Biochemist: The target is a lipid/polyisoprenoid-binding YceI-like domain-containing protein from Pseudomonadota.

Target sequence: MIRLLAILSLLSSSFAYGAELSVVQFDQSTIAFVSRQMNVPVEGDFKKFSAQINIDPSRPEAGRARIEIDLASIDAGSAEANDEIKGKTWFNTREFPKASFVSSTVKALGGGSFEAAGKMTLKGKTMETRAPFTLKQEKGVLILDGTFPLKRLDYGIGSGVWSDTSVVADEVLVKFHFVLK

Starting minibinder: SLTPEEREAKVAKGVFIVRMLIMPYKIYRKKGDKEDAEYVLSKMKKYLSGFTEEEIRKIFARL

The predicted pose of the binder on its target:
Amino acid sequence: MIRLLAILSLLSSSFAYGAELSVVQFDQSTIAFVSRQMNVPVEGDFKKFSAQINIDPSRPEAGRARIEIDLASIDAGSAEANDEIKGKTWFNTREFPKASFVSSTVKALGGGSFEAAGKMTLKGKTMETRAPFTLKQEKGVLILDGTFPLKRLDYGIGSGVWSDTSVVADEVLVKFHFVLK
Amino acid sequence: SLTPEEREAKVAKGVFIVRMLIMPYKIYRKKGDKEDAEYVLSKMKKYLSGFTEEEIRKIFARL
């Protein structure tokens, strides 16, 4: 009894001392995008997402992430814009309500920067994706910041009359800011 | 020449683009970023130059 409890306490202490910061602070976390329309940057964000991020700041390369975005929660600046983007030629949220990213590896890029490689699923298509990010630890809080491009037409987003990339650019910058405790 | 359906699609696309450009314009105006606000206006005017006056009226009526 006492010897077993001491062993379990030691194992718990080992995990705690290098423990992952994994409780996402959703009120302080954002997933946003920047689209260029007539070469003007236009930013929007997603109001609802889930995030399972397990990362130890002493061993970031062992980290894992599963992000899921409720695409209907998009805020692109007006109800009419949101309705268009949720529609069949864009996200088609009726058939494809979620976007997801599931990491497979994390590697150091040097200088406090890292890269999460994994699979992005969007509008029923899954593709390899690399998301560079930085880690910053302050007062028991871990902050992940990153920006990466994606090509919307690779996922069939903005099809038909919207496939003219001179009006709406093919590249979309995805920006993420996660606060973990 | 455009069919009625093609014209409606053109106008609907115009409504969306103008709505999307109004947001950064308002942000720059609110911040006092006069040069960036004028840049957005110039891009909006360039885009609308591909529309007839009637089509532009239809777009603005739907904003």
């Amino acid at each position: 009894m006492i010897r077993l409890l001491a062993i379990l306490s030691l194992l718990s202490s080992s995990f705690a001392y290098g423990a992952e910061l994994s409780v996402v602070q959703f009120d302080q976390s954002t997933i946003a995008f920047v689209s260029r329309q007539m070469n003007v940057p236009v930013e929007g964000d997603f109001k609802k997402f889930s995030a399972q991020i397990n990362i130890d700041p002493s061993r970031p390369e062992a980290g894992r992430a599963r992000i899921e975005i409720d695409l209907a929660s998009i805020d692109a600046g007006s109800a009419e814009a949101n309705d268009e983007i949720k529609g069949k030629t864009w996200f088609n949220t009726r058939e494809f309500p979620k976007a997801s990213f599931v990491s497979s590896t994390v590697k150091a890029l040097g200088g406090g920067s890292f890269e999460a490689a994994g699979k992005m699923t969007l509008k029923g298509k899954t593709m390899e994706t690399r998301a560079p990010f930085t880690l910053k630890q302050e007062k028991g809080v871990l902050i992940l910041d990153g920006t990466f491009p994606l090509k919307r037409l690779d996922y069939g987003i903005g099809s038909g009359v919207w496939s003219d990339t001179s009006v709406v650019a093919d590249e979309v910058l995805v920006k993420f800011h996660f606060v973990l405790k | 020449s455009l069919t009625p359906e093609e014209r409606e699609a053109k106008v609907a696309k115009g409504v969306f683009i103008v709505r999307m450009l109004i947001m950064p314009y308002k942000i720059y105006r609110k911040k006092g970023d006069k040069e960036d606000a004028e840049y957005v206006l110039s891009k909006m005017k360039k885009y609308l130059s591909g529309f007839t006056e009637e089509e532009i009226r239809k777009i603005f009526a739907r904003l």

All structures and effects on binding here come from computation rather than measurement.

What do the binder mutations F16P and D36N do together?

Structural biologist: This variant is predicted to bind worse than the starting design, our template. Binder Phe16, in helix 1, rests against target Ala81, Glu84, Ile85 and Trp162, while Asp36, in binder helix 2, makes no lasting contact. The variant cannot be placed reliably, so its contacts are unknown.

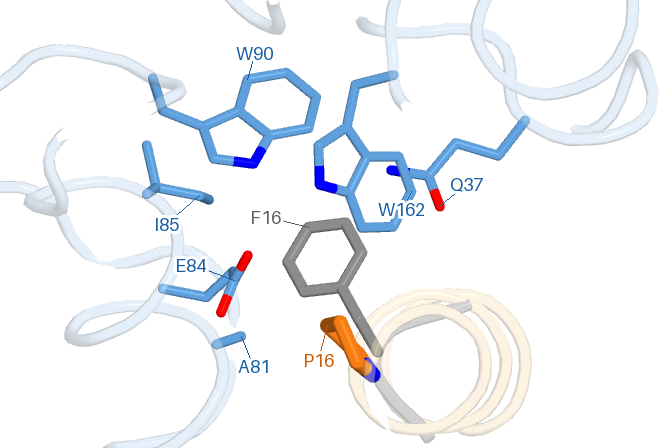
F16P overlaid on the template pose near target Ala81, Ile85 and Trp162, with the old side chain gray, the new one orange and target residues blue. Each close-up shows one of several predicted models, with close polar atoms joined by dashes; only those that persist from model to model count as bonds in the text.

Biochemist: And F16P alone?

Structural biologist: Predicted binding is reduced again. The pose is uncertain, but losing the aromatic ring probably leaves that largely hydrophobic target patch uncovered in this template.

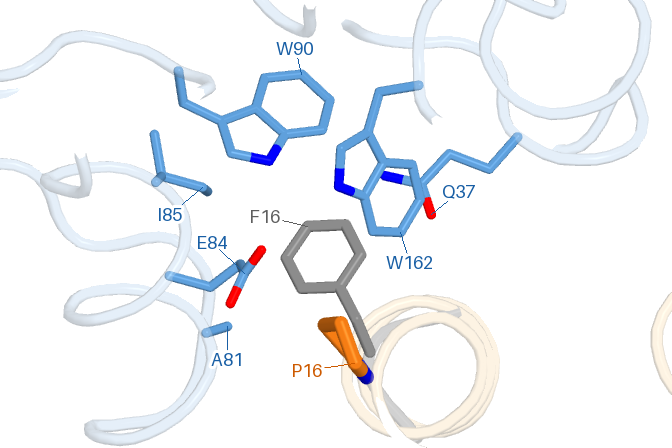
F16P overlaid on the template pose, beside target Glu84, Ile85 and Trp162.

Biochemist: What about Y28H, D36N and Y39E?

Structural biologist: They are predicted to be strongly deleterious. Binder Tyr28 only grazes target Pro41, but binder Tyr39 hydrogen-bonds to target Asn39 and leans on target Val40. Glutamate may suit that valine poorly, though no mutation is isolated and no dependable pose emerges.

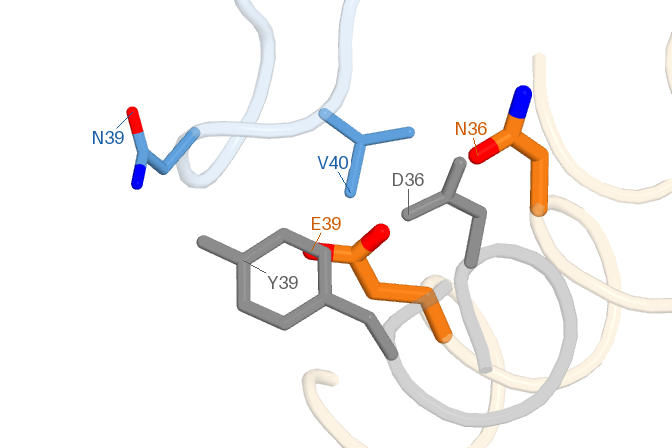
Y39E and D36N, with target Asn39 and Val40.

Biochemist: How does F16N fare?

Structural biologist: It is predicted to bind far worse. Its placement is unresolved, but a small polar amide is presumably a poor substitute for a ring against target Ile85 and Trp162.

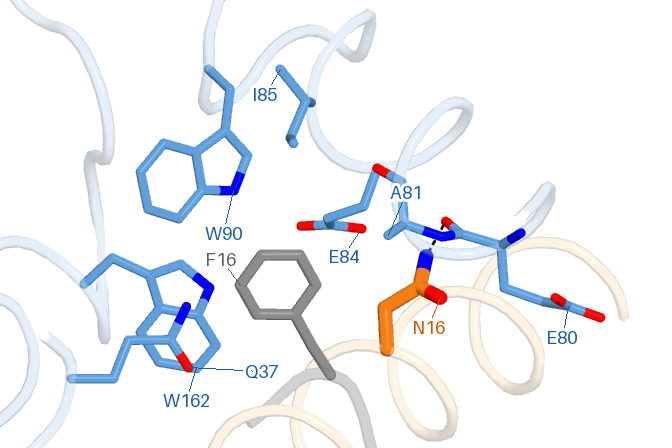
F16N near target Ala81, Ile85 and Trp162.

Biochemist: And K13E, F16L and L21E?

Structural biologist: Predicted binding is greatly reduced. In the template, binder Lys13 touches target Trp162 and hydrogen-bonds to the target's Val161 backbone, while binder Leu21 meets target Gln37 and Val40. Glutamate can neither donate that bond nor match leucine's hydrophobicity, but the new contacts are unknown and any of these mutations could be responsible.

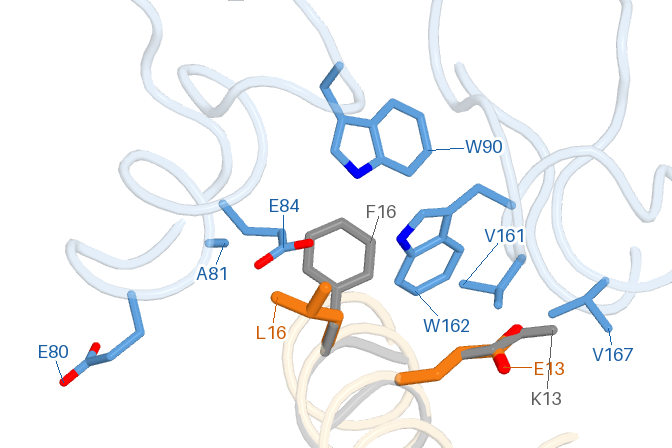
F16L and K13E overlaid on the template pose, near target Glu84, Val161 and Trp162.

Biochemist: What does I17V do?

Structural biologist: It is predicted to be deleterious. Binder Ile17 sits against target Trp162 and Val167. Valine, one carbon smaller, may fill that space less well, although there is no trustworthy pose to confirm it.

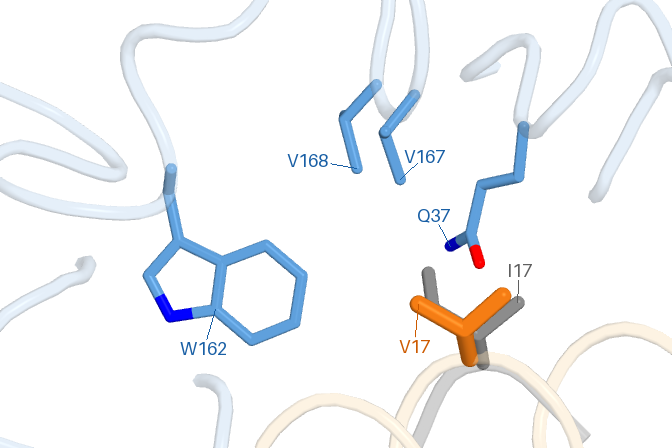
I17V beside target Trp162 and Val167.

Biochemist: What about F16P, P24L and E54D?

Structural biologist: Predicted binding is greatly improved, and this becomes the template. The binder shifts: its Pro16 meets target Val161 and Trp162, and its Leu24 reaches target Val42 as well as Val40, which the old proline already touched. Binder Lys13 trades its earlier contacts for a salt bridge to target Asp164, and binder Met20 replaces Ile17 against target Trp162. Position 54, in binder helix 3, stays out of the interface.

Since F16P alone is unfavorable, P24L plausibly helps by adding hydrophobic surface and regularizing helix 1, but no variant isolates it.

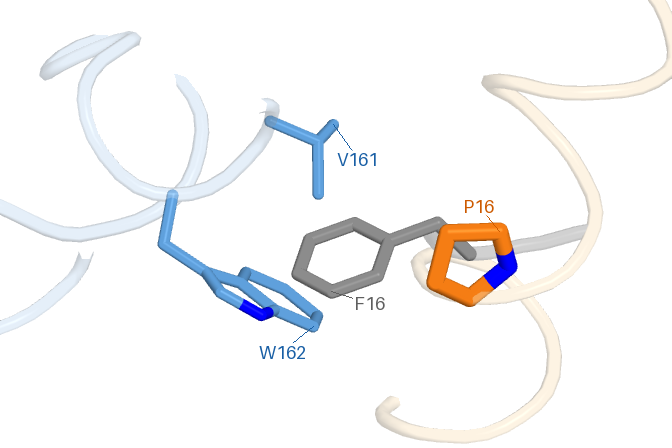
F16P beside target Val161 and Trp162, with the old binder overlaid on the new pose.

Biochemist: And D36N on this template?

Structural biologist: It is predicted to be beneficial and is carried forward. Binder Asn36 now brushes target Pro41, and binder Tyr39 regains its hydrogen bond to target Asn39. Removing the charge may let helix 2 settle beside this mostly nonpolar stretch.

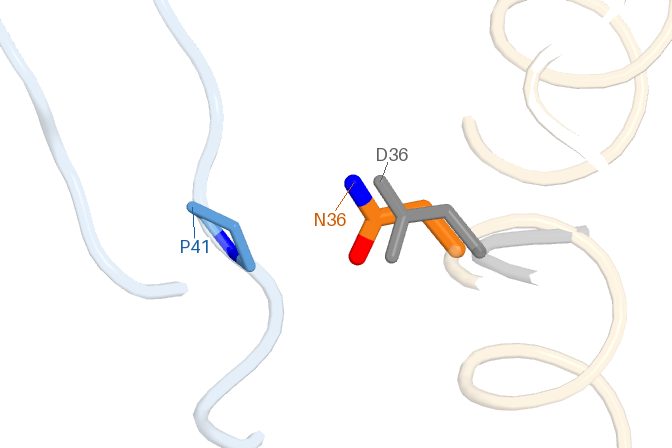
D36N beside target Pro41.

Biochemist: What do Y28H and F51H do?

Structural biologist: The variant is predicted to bind better and becomes the template. Binder His28 keeps tyrosine's hydrogen bond to the target's Pro41 backbone, while position 51, in a binder loop, has no stable contact before or after. Binder Met20 gains target Met38 and Val167, and binder Leu24 gains target Gln37. A shorter donor at 28 may allow closer seating, though either mutation could contribute.

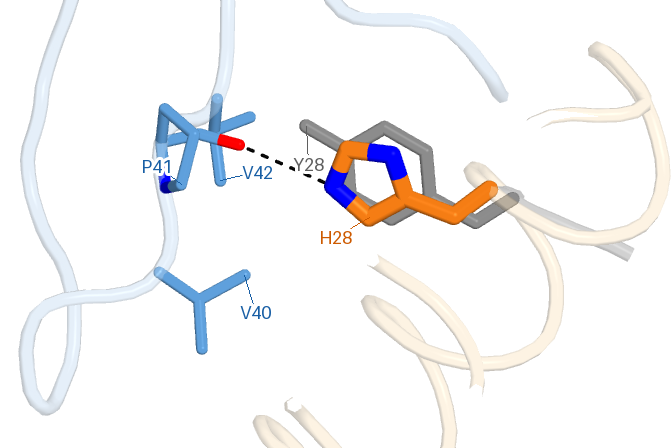
Y28H near target Val40, Pro41 and Val42.

Biochemist: How about L24R?

Structural biologist: Predicted binding is sharply reduced. Binder Leu24 contacts target Gln37, Val40 and Val42, whereas arginine keeps only Val42. Binder His28 and Asn36 also lose hold of target Pro41. A long, charged side chain seems ill suited to this valine-rich strand.

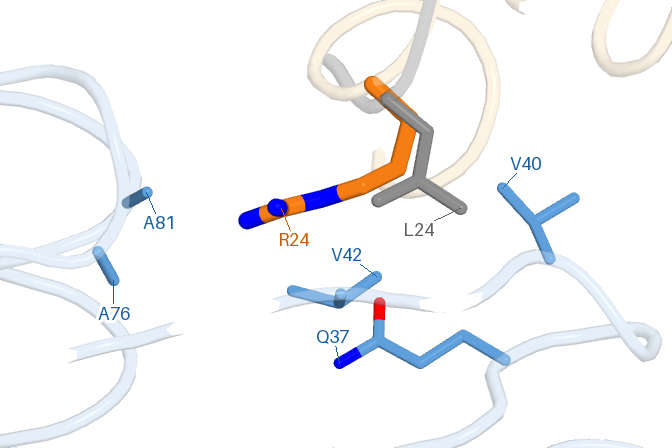
L24R near target Gln37, Val40 and Val42.

Biochemist: And P16A, L24P and H28Y?

Structural biologist: That combination is predicted to bind much worse. In a shifted pose, binder Ala16 meets target Glu84 instead of Val161 and Trp162, binder Pro24 misses target Val42, and binder Tyr28 bonds to the target backbone at Met38 instead of Pro41. The salt bridge also disappears. This fits a role for binder Leu24 without proving it.

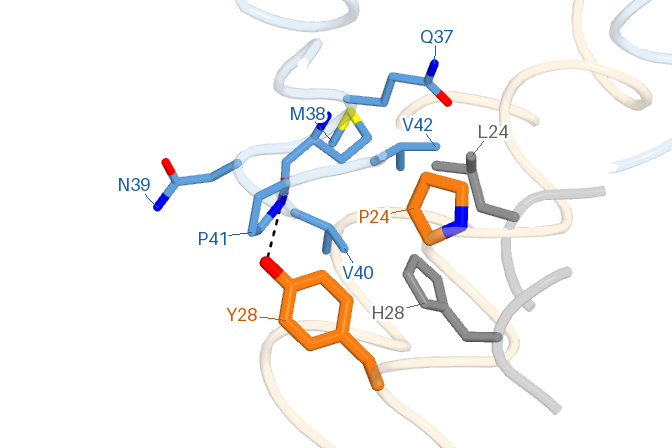
L24P and H28Y, with target Met38, Val40, Pro41 and Val42.

Biochemist: What does I17M do?

Structural biologist: It is predicted to be deleterious. Binder residue 17 keeps target Val161 but exchanges Val167 for Trp162, and the binder moves, losing its salt bridge to target Asp164. With valine also unfavorable earlier, isoleucine's particular size and shape appear to matter.

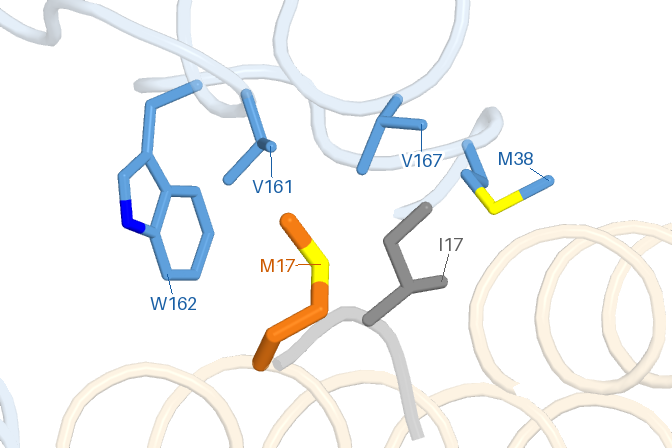
I17M among target Val161, Trp162 and Val167.

Biochemist: And I27M?

Structural biologist: Predicted binding is reduced. Ile27, in binder helix 1, covers target loop residues Gly77 and Ser78, while methionine retains only Gly77. Binder His28 and Asn36 lose their contacts with target Pro41, so the branched side chain may brace this end of the interface.

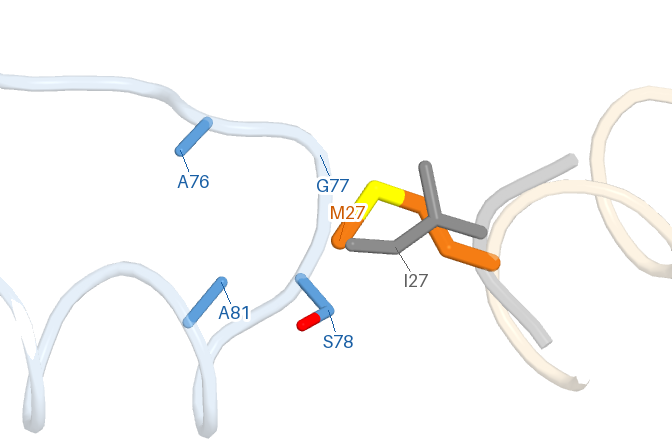
I27M beside target Gly77 and Ser78.

Biochemist: What about I17L with K43F?

Structural biologist: The pair is predicted to bind far worse. Binder Leu17 only skims the target, where isoleucine nestles against its Val161 and Val167. Binder Phe43 engages target Met38 more fully than lysine does, but the salt bridge and binder Leu24's contact with target Val42 are lost. Altered branching, added bulk or both could be responsible.

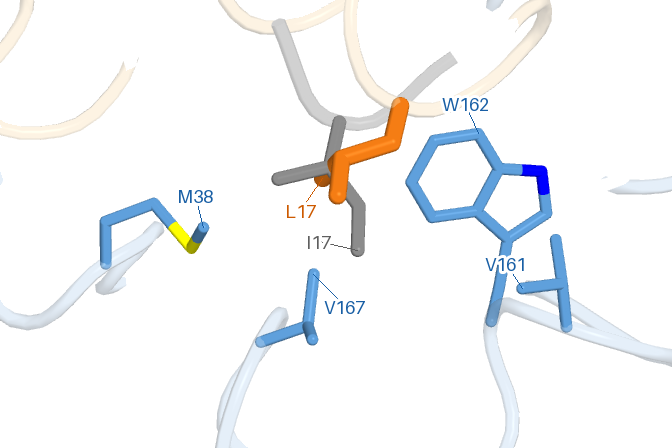
I17L near target Met38, Val161, Trp162 and Val167.

Biochemist: And K13M with L24Y?

Structural biologist: They are predicted to be strongly deleterious. Binder Met13 cannot form the salt bridge to target Asp164 and makes no lasting contact. Binder Tyr24 hydrogen-bonds to target Gln37 but leaves Val42 as the pose shifts. The new bond apparently does not compensate, though the two effects cannot be separated.

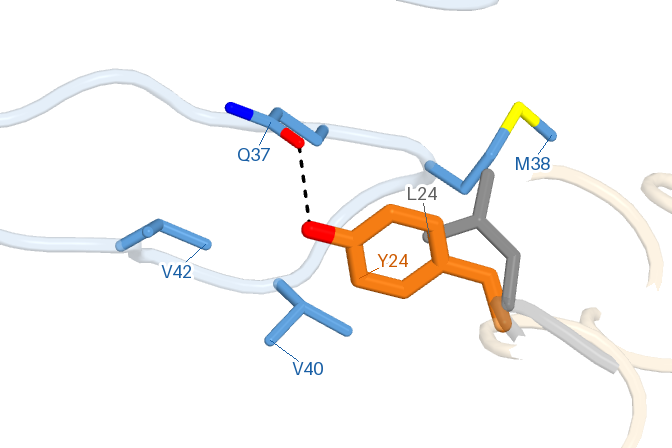
L24Y near target Gln37, Met38, Val40 and Val42, with the old binder overlaid on the new pose.

Biochemist: Which design comes out best overall?

Structural biologist: The one carrying F16P, P24L, Y28H, D36N, F51H and E54D. It is predicted to bind far better than the start, with a confidently modelled interface.

Final sequence: SLTPEEREAKVAKGVPIVRMLIMLYKIHRKKGDKENAEYVLSKMKKYLSGHTEDEIRKIFARL

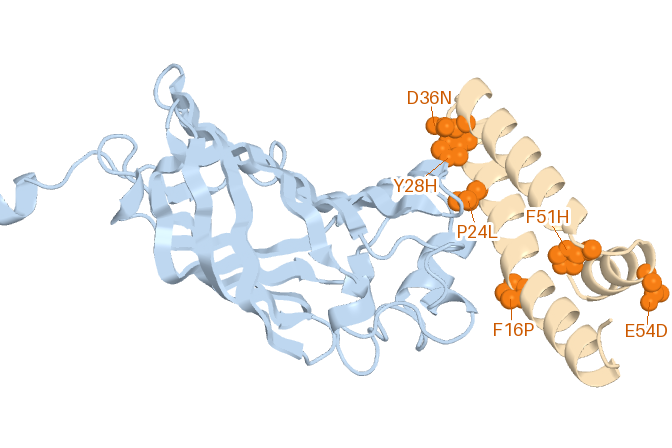
The final complex, with the target pale blue, the binder pale orange and side chains that differ from the start as orange spheres.

Biochemist: So what does this target want from a binder?

Structural biologist: The predictions favor a hydrophobic face on binder helix 1: Ile17 against target Val161 and Val167, Met20 against target Met38 and Trp162, Leu24 against target Val40 and Val42, and Ile27 over target Gly77 and Ser78. Polar anchors flank it, with binder Lys13 pairing with target Asp164 and binder His28 bonding to the target's Pro41 backbone. On binder helix 2, they favor neutral Asn36 beside target Pro41, with Tyr39 retained against target Asn39 and Val40.

They disfavor arginine at binder position 24, methionine at 27 and even conservative replacements at 17. Proline at 16 is favored only as part of a combination that shifts the pose, so it should not be copied on its own.